# Fitting a minibinder to a DUF3263 protein

The surface this binder covers is mostly helical, with a pair of neighbouring tryptophans, a patch of tyrosine and leucines, several arginines and a short loop leading to a glutamate. It belongs to a DUF3263 domain-containing protein from Actinomycetota. Every structure and binding outcome here comes from computation, with nothing measured.

Target sequence: MAQALQSTTTPPSTPLTEQEMAILDFEKCWWQAKVSKETEIRDRFGITIARYYQILNSLLDRPEALCHDPLLVKRLRRLREQRQRERSASRLTSR

Starting binder, 63 residues: MTRAERELDEIIELHLWRMDIARDAYENQGLDAEGYARAVRQILASAARHIREWRERVRRRHQ

Predicted starting complex, target first:
Amino acid sequence: MAQALQSTTTPPSTPLTEQEMAILDFEKCWWQAKVSKETEIRDRFGITIARYYQILNSLLDRPEALCHDPLLVKRLRRLREQRQRERSASRLTSR
Amino acid sequence: MTRAERELDEIIELHLWRMDIARDAYENQGLDAEGYARAVRQILASAARHIREWRERVRRRHQ
Repeated sequence: MAQALQSTTTPPSTPLTEQEMAILDFEKCWWQAKVSKETEIRDRFGITIARYYQILNSLLDRPEALCHDPLLVKRLRRLREQRQRERSASRLTSR
Repeated sequence: MTRAERELDEIIELHLWRMDIARDAYENQGLDAEGYARAVRQILASAARHIREWRERVRRRHQ
């Protein structure tokens, strides 16, 4: 009884939903579309662009997303880190 | 941080990240110069719209 509860600790990583996988797949090639990214997102996912990026940002921290598309996730993580460095640098005035 | 300041920060962060992604697509993923210019215009128009809507929300709450 207790063995199963203790040996798996927390629940395993939750699988990506179909929408989450489709968001990653679209982010990989969004620039190939003939209409704007915002229009494509509304048409494909029924969500706002703001909601799309909220989902995308949370996906970047999940191992399941990394497994789904490691090059995309690593690329987007790097871009996010670079922006954080630029924010920190812009707040520093002594130089 | 106030509610209004947090909302504005979220709008700005969204559009900065969209700019970073578009630039990377142009530099490294095969987006051409015309596609990049179009993406930048769309992102800037979106930012302007979101900030305008944000100003109106803040104004209405002040009432």

The binder presents two helices joined by a loop. Each round makes replacements in the baseline, the best design so far, and only an improvement is carried forward. Target residues are always labelled as such; all others are the binder's.

## The polar edges

Q: Round 1. With E13→K, A25→E, L31→P and S46→M, is the binder expected to keep, gain or lose binding?

A: It is likely to lose a great deal, and no reliable pose emerges. In the baseline, E13 forms a salt bridge with target R87, A25 and L31 rest on target W31, and S46 grazes target E38. Charge reversal or a disturbed tryptophan contact could be responsible, but no single replacement can be blamed.

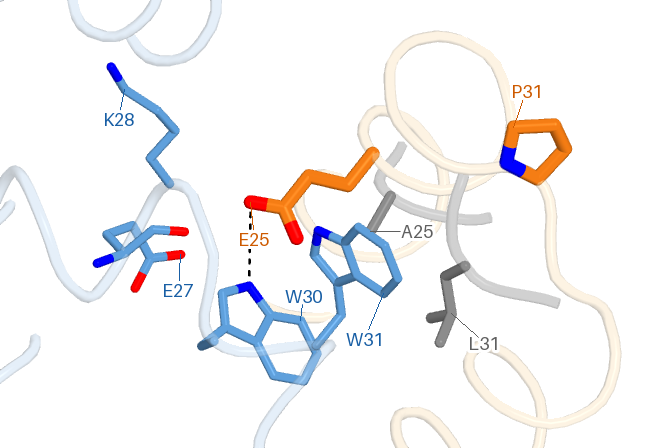
A25→E and L31→P near target W30 and W31, with old side chains gray, new ones orange and target residues blue. Only one of the repeated predictions is pictured each time, with dashes for its possible hydrogen bonds; only those that persist from model to model count as bonds in the text.

Q: Round 2. Is Q42→E deleterious to binding?

A: No, it is predicted to be neutral. On the second helix, E42 keeps glutamine's contact with target S36 and adds hydrogen bonds to it and to the backbone of target K37 and E38. Repulsion from target E38 may offset these, as may I21 and A22 losing touch with target W30.

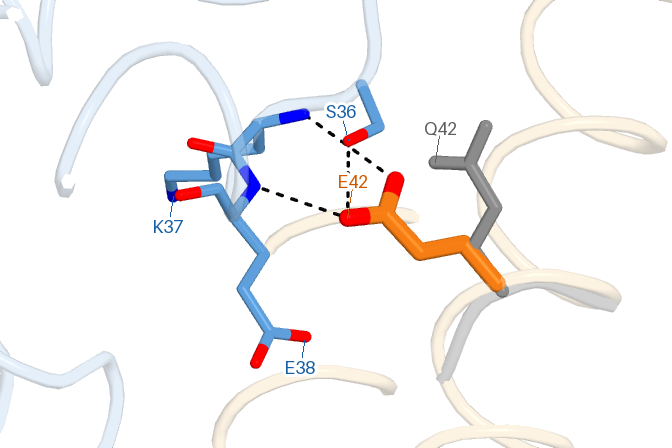
Q42→E beside target S36, K37 and E38.

Q: Round 3. Is E13→L with R49→K favourable or unfavourable for binding?

A: Neither; the prediction looks neutral. L13 trades the salt bridge with target R87 for packing against target R83 and R87, while K49 loses the bridge to target E38. Either these bridges matter little or the new packing compensates.

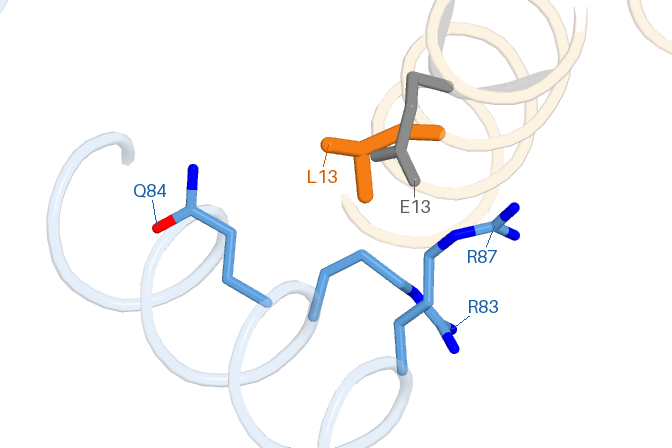
E13→L beside target R83, Q84 and R87.

## The middle of the first helix

Q: Round 4. Were the binder to carry E13→L, L16→F, W17→K and A25→S, how would it fare?

A: Likely far worse than the baseline, with no dependable pose. Beforehand, L16 leans on target R83 and W17 nestles among target Y53, L56, N57 and L60. Putting lysine into that largely nonpolar patch is a plausible cause, though it is not tested alone.

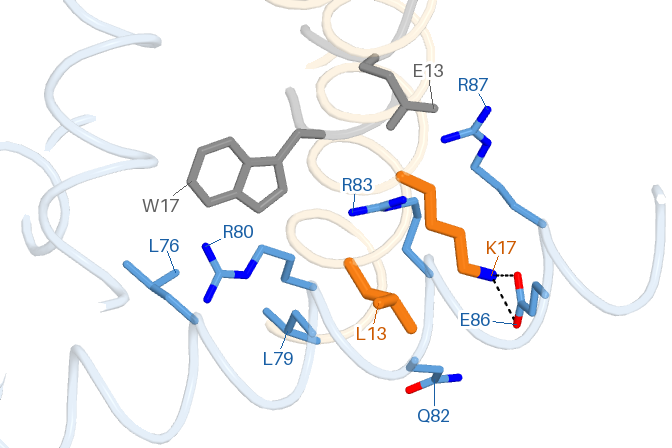
W17→K and E13→L with target L76, L79, R83 and R87.

Q: Round 5. What affinity change is expected from E13→D, I21→L, A22→E and D24→N?

A: A predicted decrease. D13 still pairs with target R87, but N24 loses the salt bridge to target R75. Residue 21 keeps target L76 while shifting from target W30 to Y53. E22 bonds with target W30 and K37 but approaches the like charge of target E27. The lost bridge, altered fit and repulsion could each contribute.

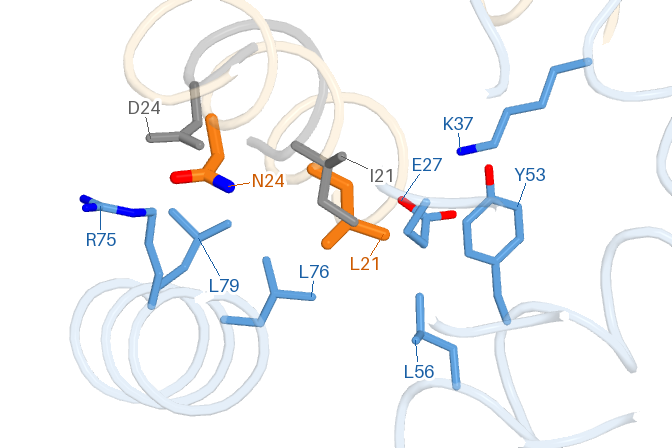
I21→L and D24→N with target Y53, R75, L76 and L79.

Q: Round 6. Is I21→V with Q42→L likely to harm binding?

A: Yes, harm is predicted. The shorter valine only brushes target W30 and L76, where isoleucine sits snugly, and L42 lets go of target S36. Either loss could explain the result.

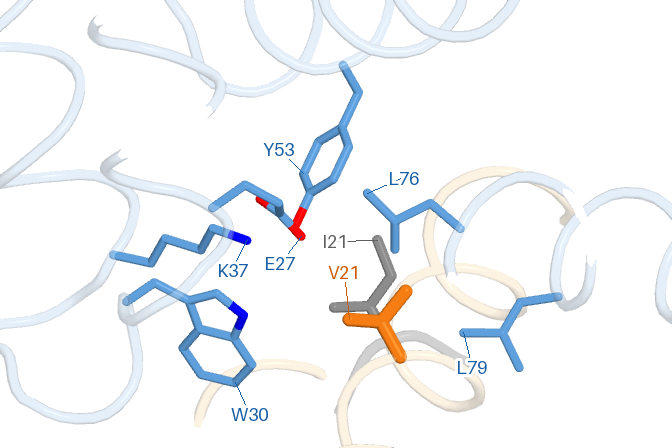
I21→V near target W30, L76 and L79.

## Around the tryptophan pair

Q: Round 7. Should A39→I keep, gain or lose binding?

A: It is likely to gain, and it joins the baseline. From the second helix, both side chains touch target W30, but isoleucine probably covers more of the nonpolar ring.

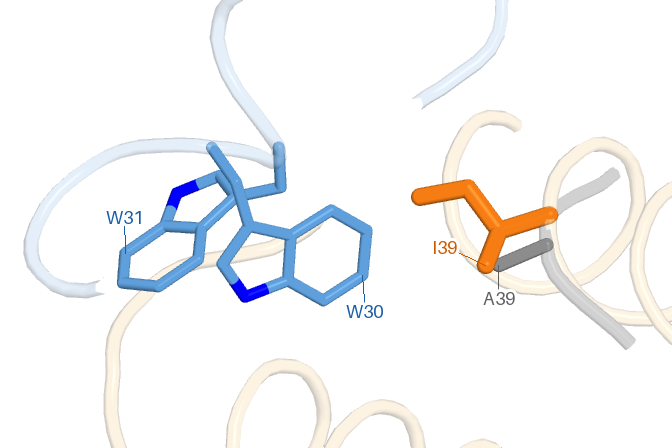
A39→I beside target W30 and W31.

Q: Round 8. Is Q42→E deleterious on this baseline?

A: No, it is modelled as neutral and is not kept. Glutamate lies against target S36 just as glutamine does, with no added hydrogen bonds.

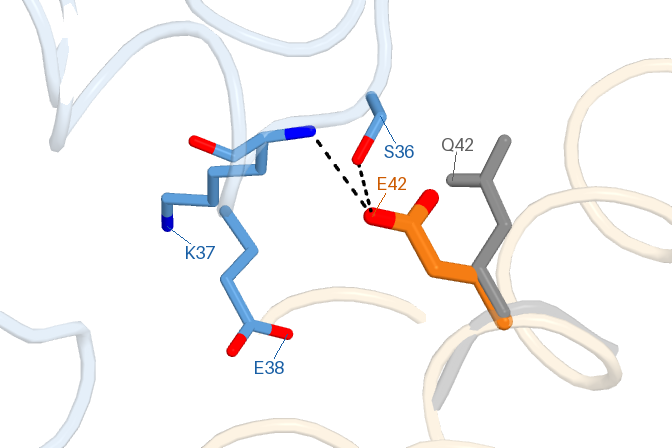
Q42→E with target S36, K37 and E38.

Q: Round 9. Is D24→Y with R38→I favourable or unfavourable?

A: Strongly unfavourable, by prediction. Y24 still touches target R75 but gives up the salt bridge and the contact with target L79, and Q29 also leaves target R75. Residue 38 has no lasting contact in either form, so suspicion falls on losing the aspartate, without proof.

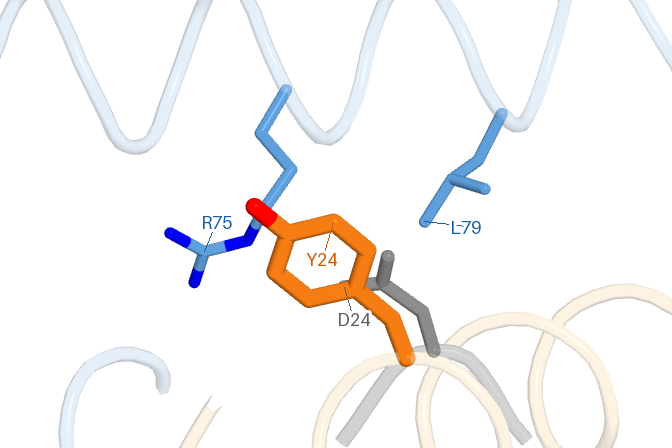
D24→Y beside target R75 and L79.

Q: Round 10. How would a binder carrying A25→L fare?

A: Likely better, so L25 enters the baseline. Late in the first helix, alanine reaches only target W31, whereas leucine spans target W30 and W31, probably burying more aromatic surface. R38 also meets target K34, while I21 leaves target W30.

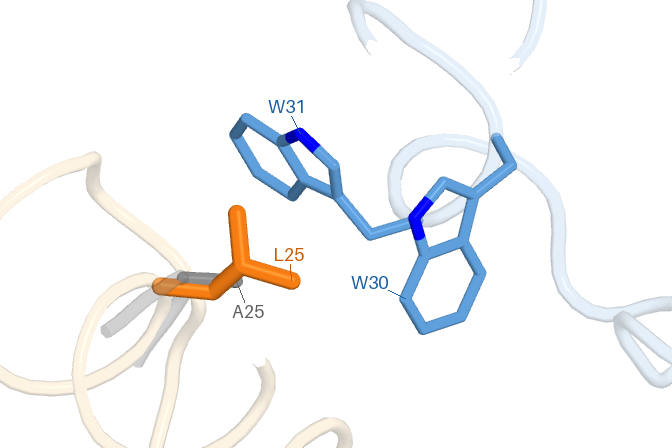
A25→L beside target W30 and W31.

## The glutamate and the leucine patch

Q: Round 11. What is the expected affinity change for S46→K?

A: A large predicted decrease. The small serine on the second helix grazes target E38, so lysine might seem a natural partner, yet the variant finds no convincing pose. Crowding is possible, but there are no contacts to confirm it.

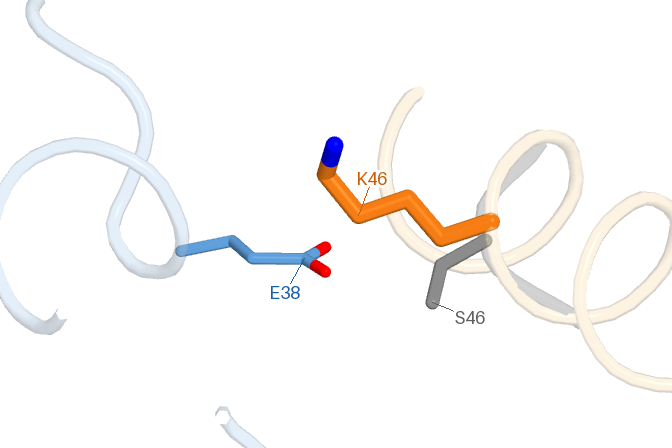
S46→K near target E38, with the variant laid onto the baseline's pose.

Q: Round 12. Is I21→W likely to be harmful?

A: Yes, likely very harmful. Isoleucine touches target L76, while tryptophan reaches target Y53, L56, L76 and L79, and D9 gains a bridge to target R87. The added contacts do not explain the loss; perhaps the bulky ring strains the fit.

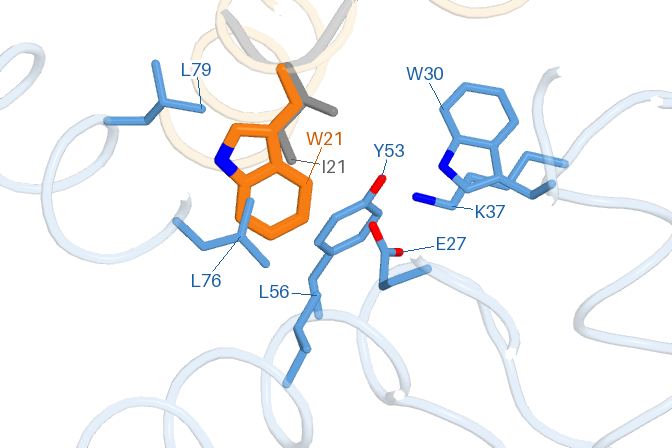
I21→W among target Y53, L56, L76 and L79.

## The helix ends and connecting loop

Q: Round 13. Is L25→K expected to keep, gain or lose binding?

A: It is expected to lose heavily. Lysine retains target W31 but loses target W30, and D9 pairing with target R87 does not rescue it. A charged tip probably suits these rings less than leucine's nonpolar branch.

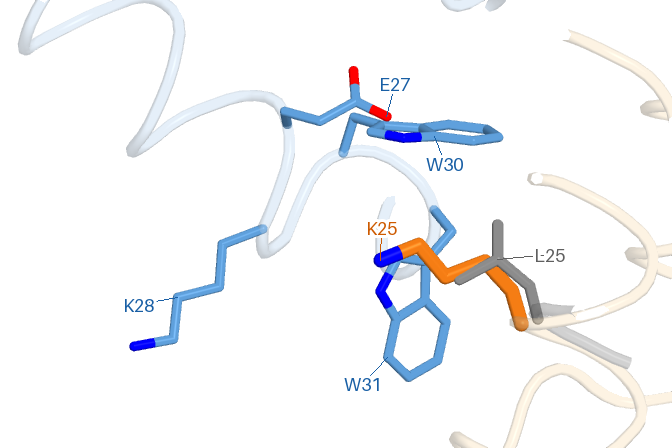
L25→K near target E27, W30 and W31.

Q: Round 14. Is D24→E with I39→V deleterious?

A: Yes, it is predicted to be. E24 keeps aspartate's contacts and adds a salt bridge to target R78, with further gains at D9 and W17. V39 still touches target W30. The contacts leave the decline unexplained, though valine may cover less of the ring, or the longer acid may fit less well.

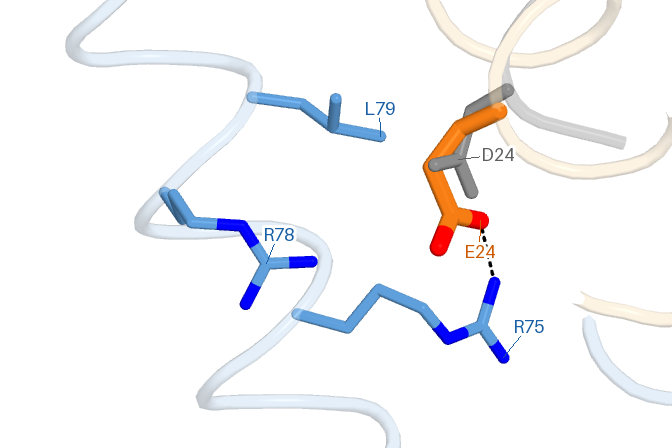
D24→E beside target R75, R78 and L79.

Q: Round 15. Is E13→V with L25→Y favourable or unfavourable?

A: Unfavourable, as modelled. Y25 keeps both tryptophan contacts and hydrogen-bonds to target R75 and the backbone of target E27, while V13 loses the bridge to target R87 and hardly reaches it. Round 3 tolerates losing that bridge, so reduced packing at 13 or tyrosine's bulk may matter more.

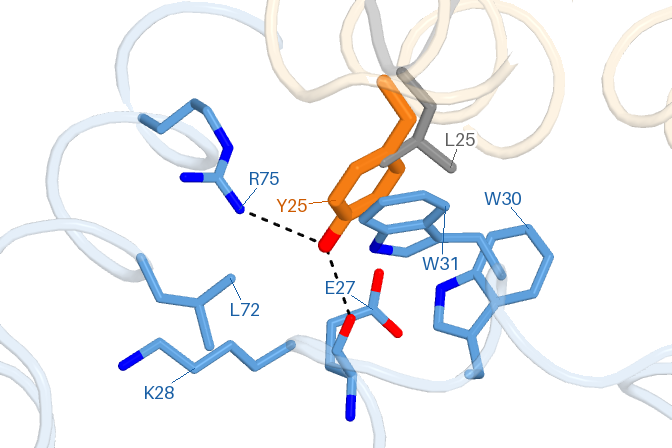
L25→Y among target E27, W30, W31 and R75.

Q: Round 16. Were the binder to carry L31→F, how would it compare with the baseline?

A: Likely far worse. This loop residue rests on target W31 either way, while Q29 loses target R75 and W17 gains target N57. Such modest shifts hardly explain the drop, although a rigid ring may displace the loop.

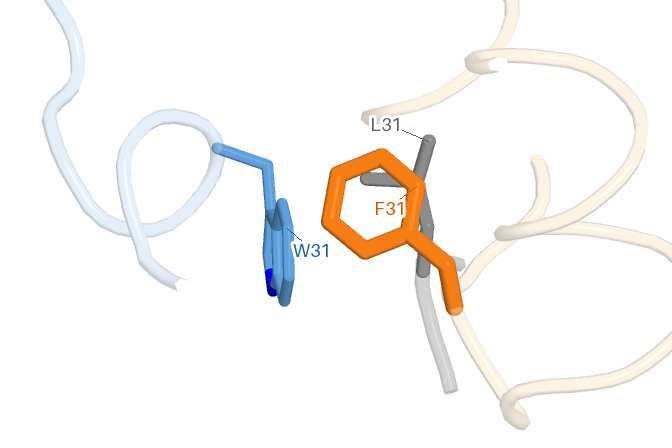
L31→F beside target W31.

## The target's loop and adjoining helices

Q: Round 17. What affinity change is expected from A4→D with Q42→E?

A: A predicted increase, and both are carried forward. E42 adds hydrogen bonds to target S36 and the backbone of target K37 and E38, as it does without benefit in round 2. Residue 4 has no stable target contact, but aspartate near a helix's start can steady it. Neither replacement earns the credit alone.

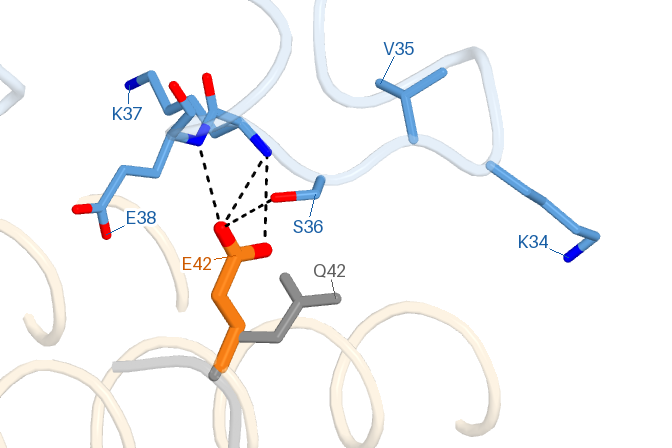
Q42→E along target K34 to E38.

Q: Round 18. Are T2→S, L14→I, L44→R and R60→E together likely to be harmful?

A: No, likely beneficial, and all enter the baseline. Only residue 14 consistently touches the target, meeting its A50 and Y53 before and after. Elsewhere, E10 gains a hydrogen bond to target Q54 and H50 to target E38, while E42 loses both its backbone bond and its repulsion with target E38. A subtle reseating may help, but its source is unresolved.

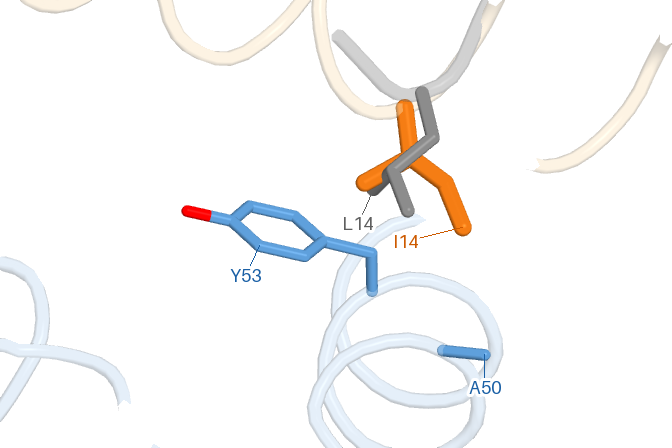
L14→I beside target A50 and Y53.

Q: Round 19. Should S46→Y keep, gain or lose binding?

A: It is likely to lose binding. Tyrosine lies against target E38 and I49, but the hydrogen bonds from S46 and H50 to target E38 disappear, and E42 again approaches that like charge. As with methionine and lysine here, a larger side chain may crowd the site.

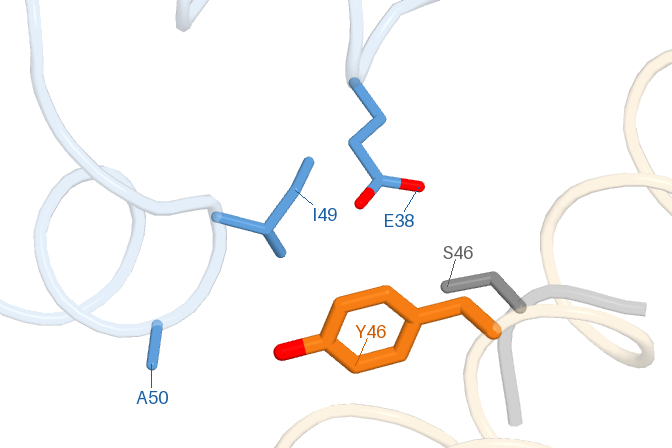
S46→Y beside target E38, I49 and A50.

## The whole interface

The best design comes from round 18, with a confidently modelled interface and far better predicted binding than the start. It carries T2→S, A4→D, L14→I, A25→L, A39→I, Q42→E, L44→R and R60→E.

Final sequence: MSRDERELDEIIEIHLWRMDIARDLYENQGLDAEGYARIVREIRASAARHIREWRERVRERHQ

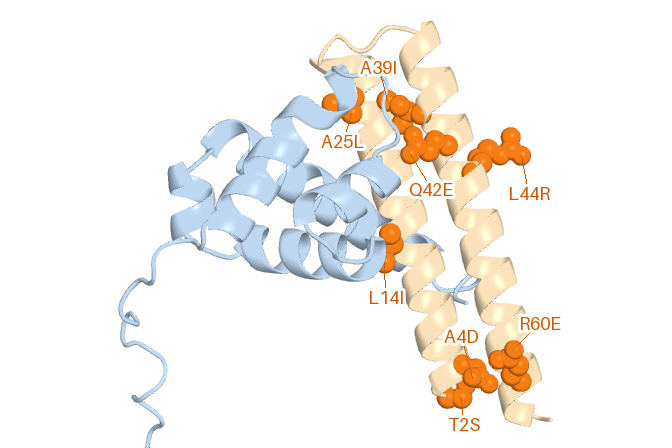
The final complex, with the target pale blue, the binder pale orange and side chains that differ from the start as orange spheres.

The predictions most clearly favour branched, nonpolar side chains against target W30 and W31: leucine at 25, isoleucine at 39 and the original leucine at 31. They also favour keeping I21 against target L76 and a small serine at 46 beside target E38. Evidence from combined replacements supports retaining W17 against target Y53 and L60, an aliphatic residue at 14, and D24 paired with target R75. Positions 13, 42 and 49 appear more forgiving.

The predictions discourage charge at 25, large rings at 21 or 31, and long or bulky residues at 46. Extra contacts alone do not promise better predicted binding; each side chain's size and polarity have to suit the surface it faces.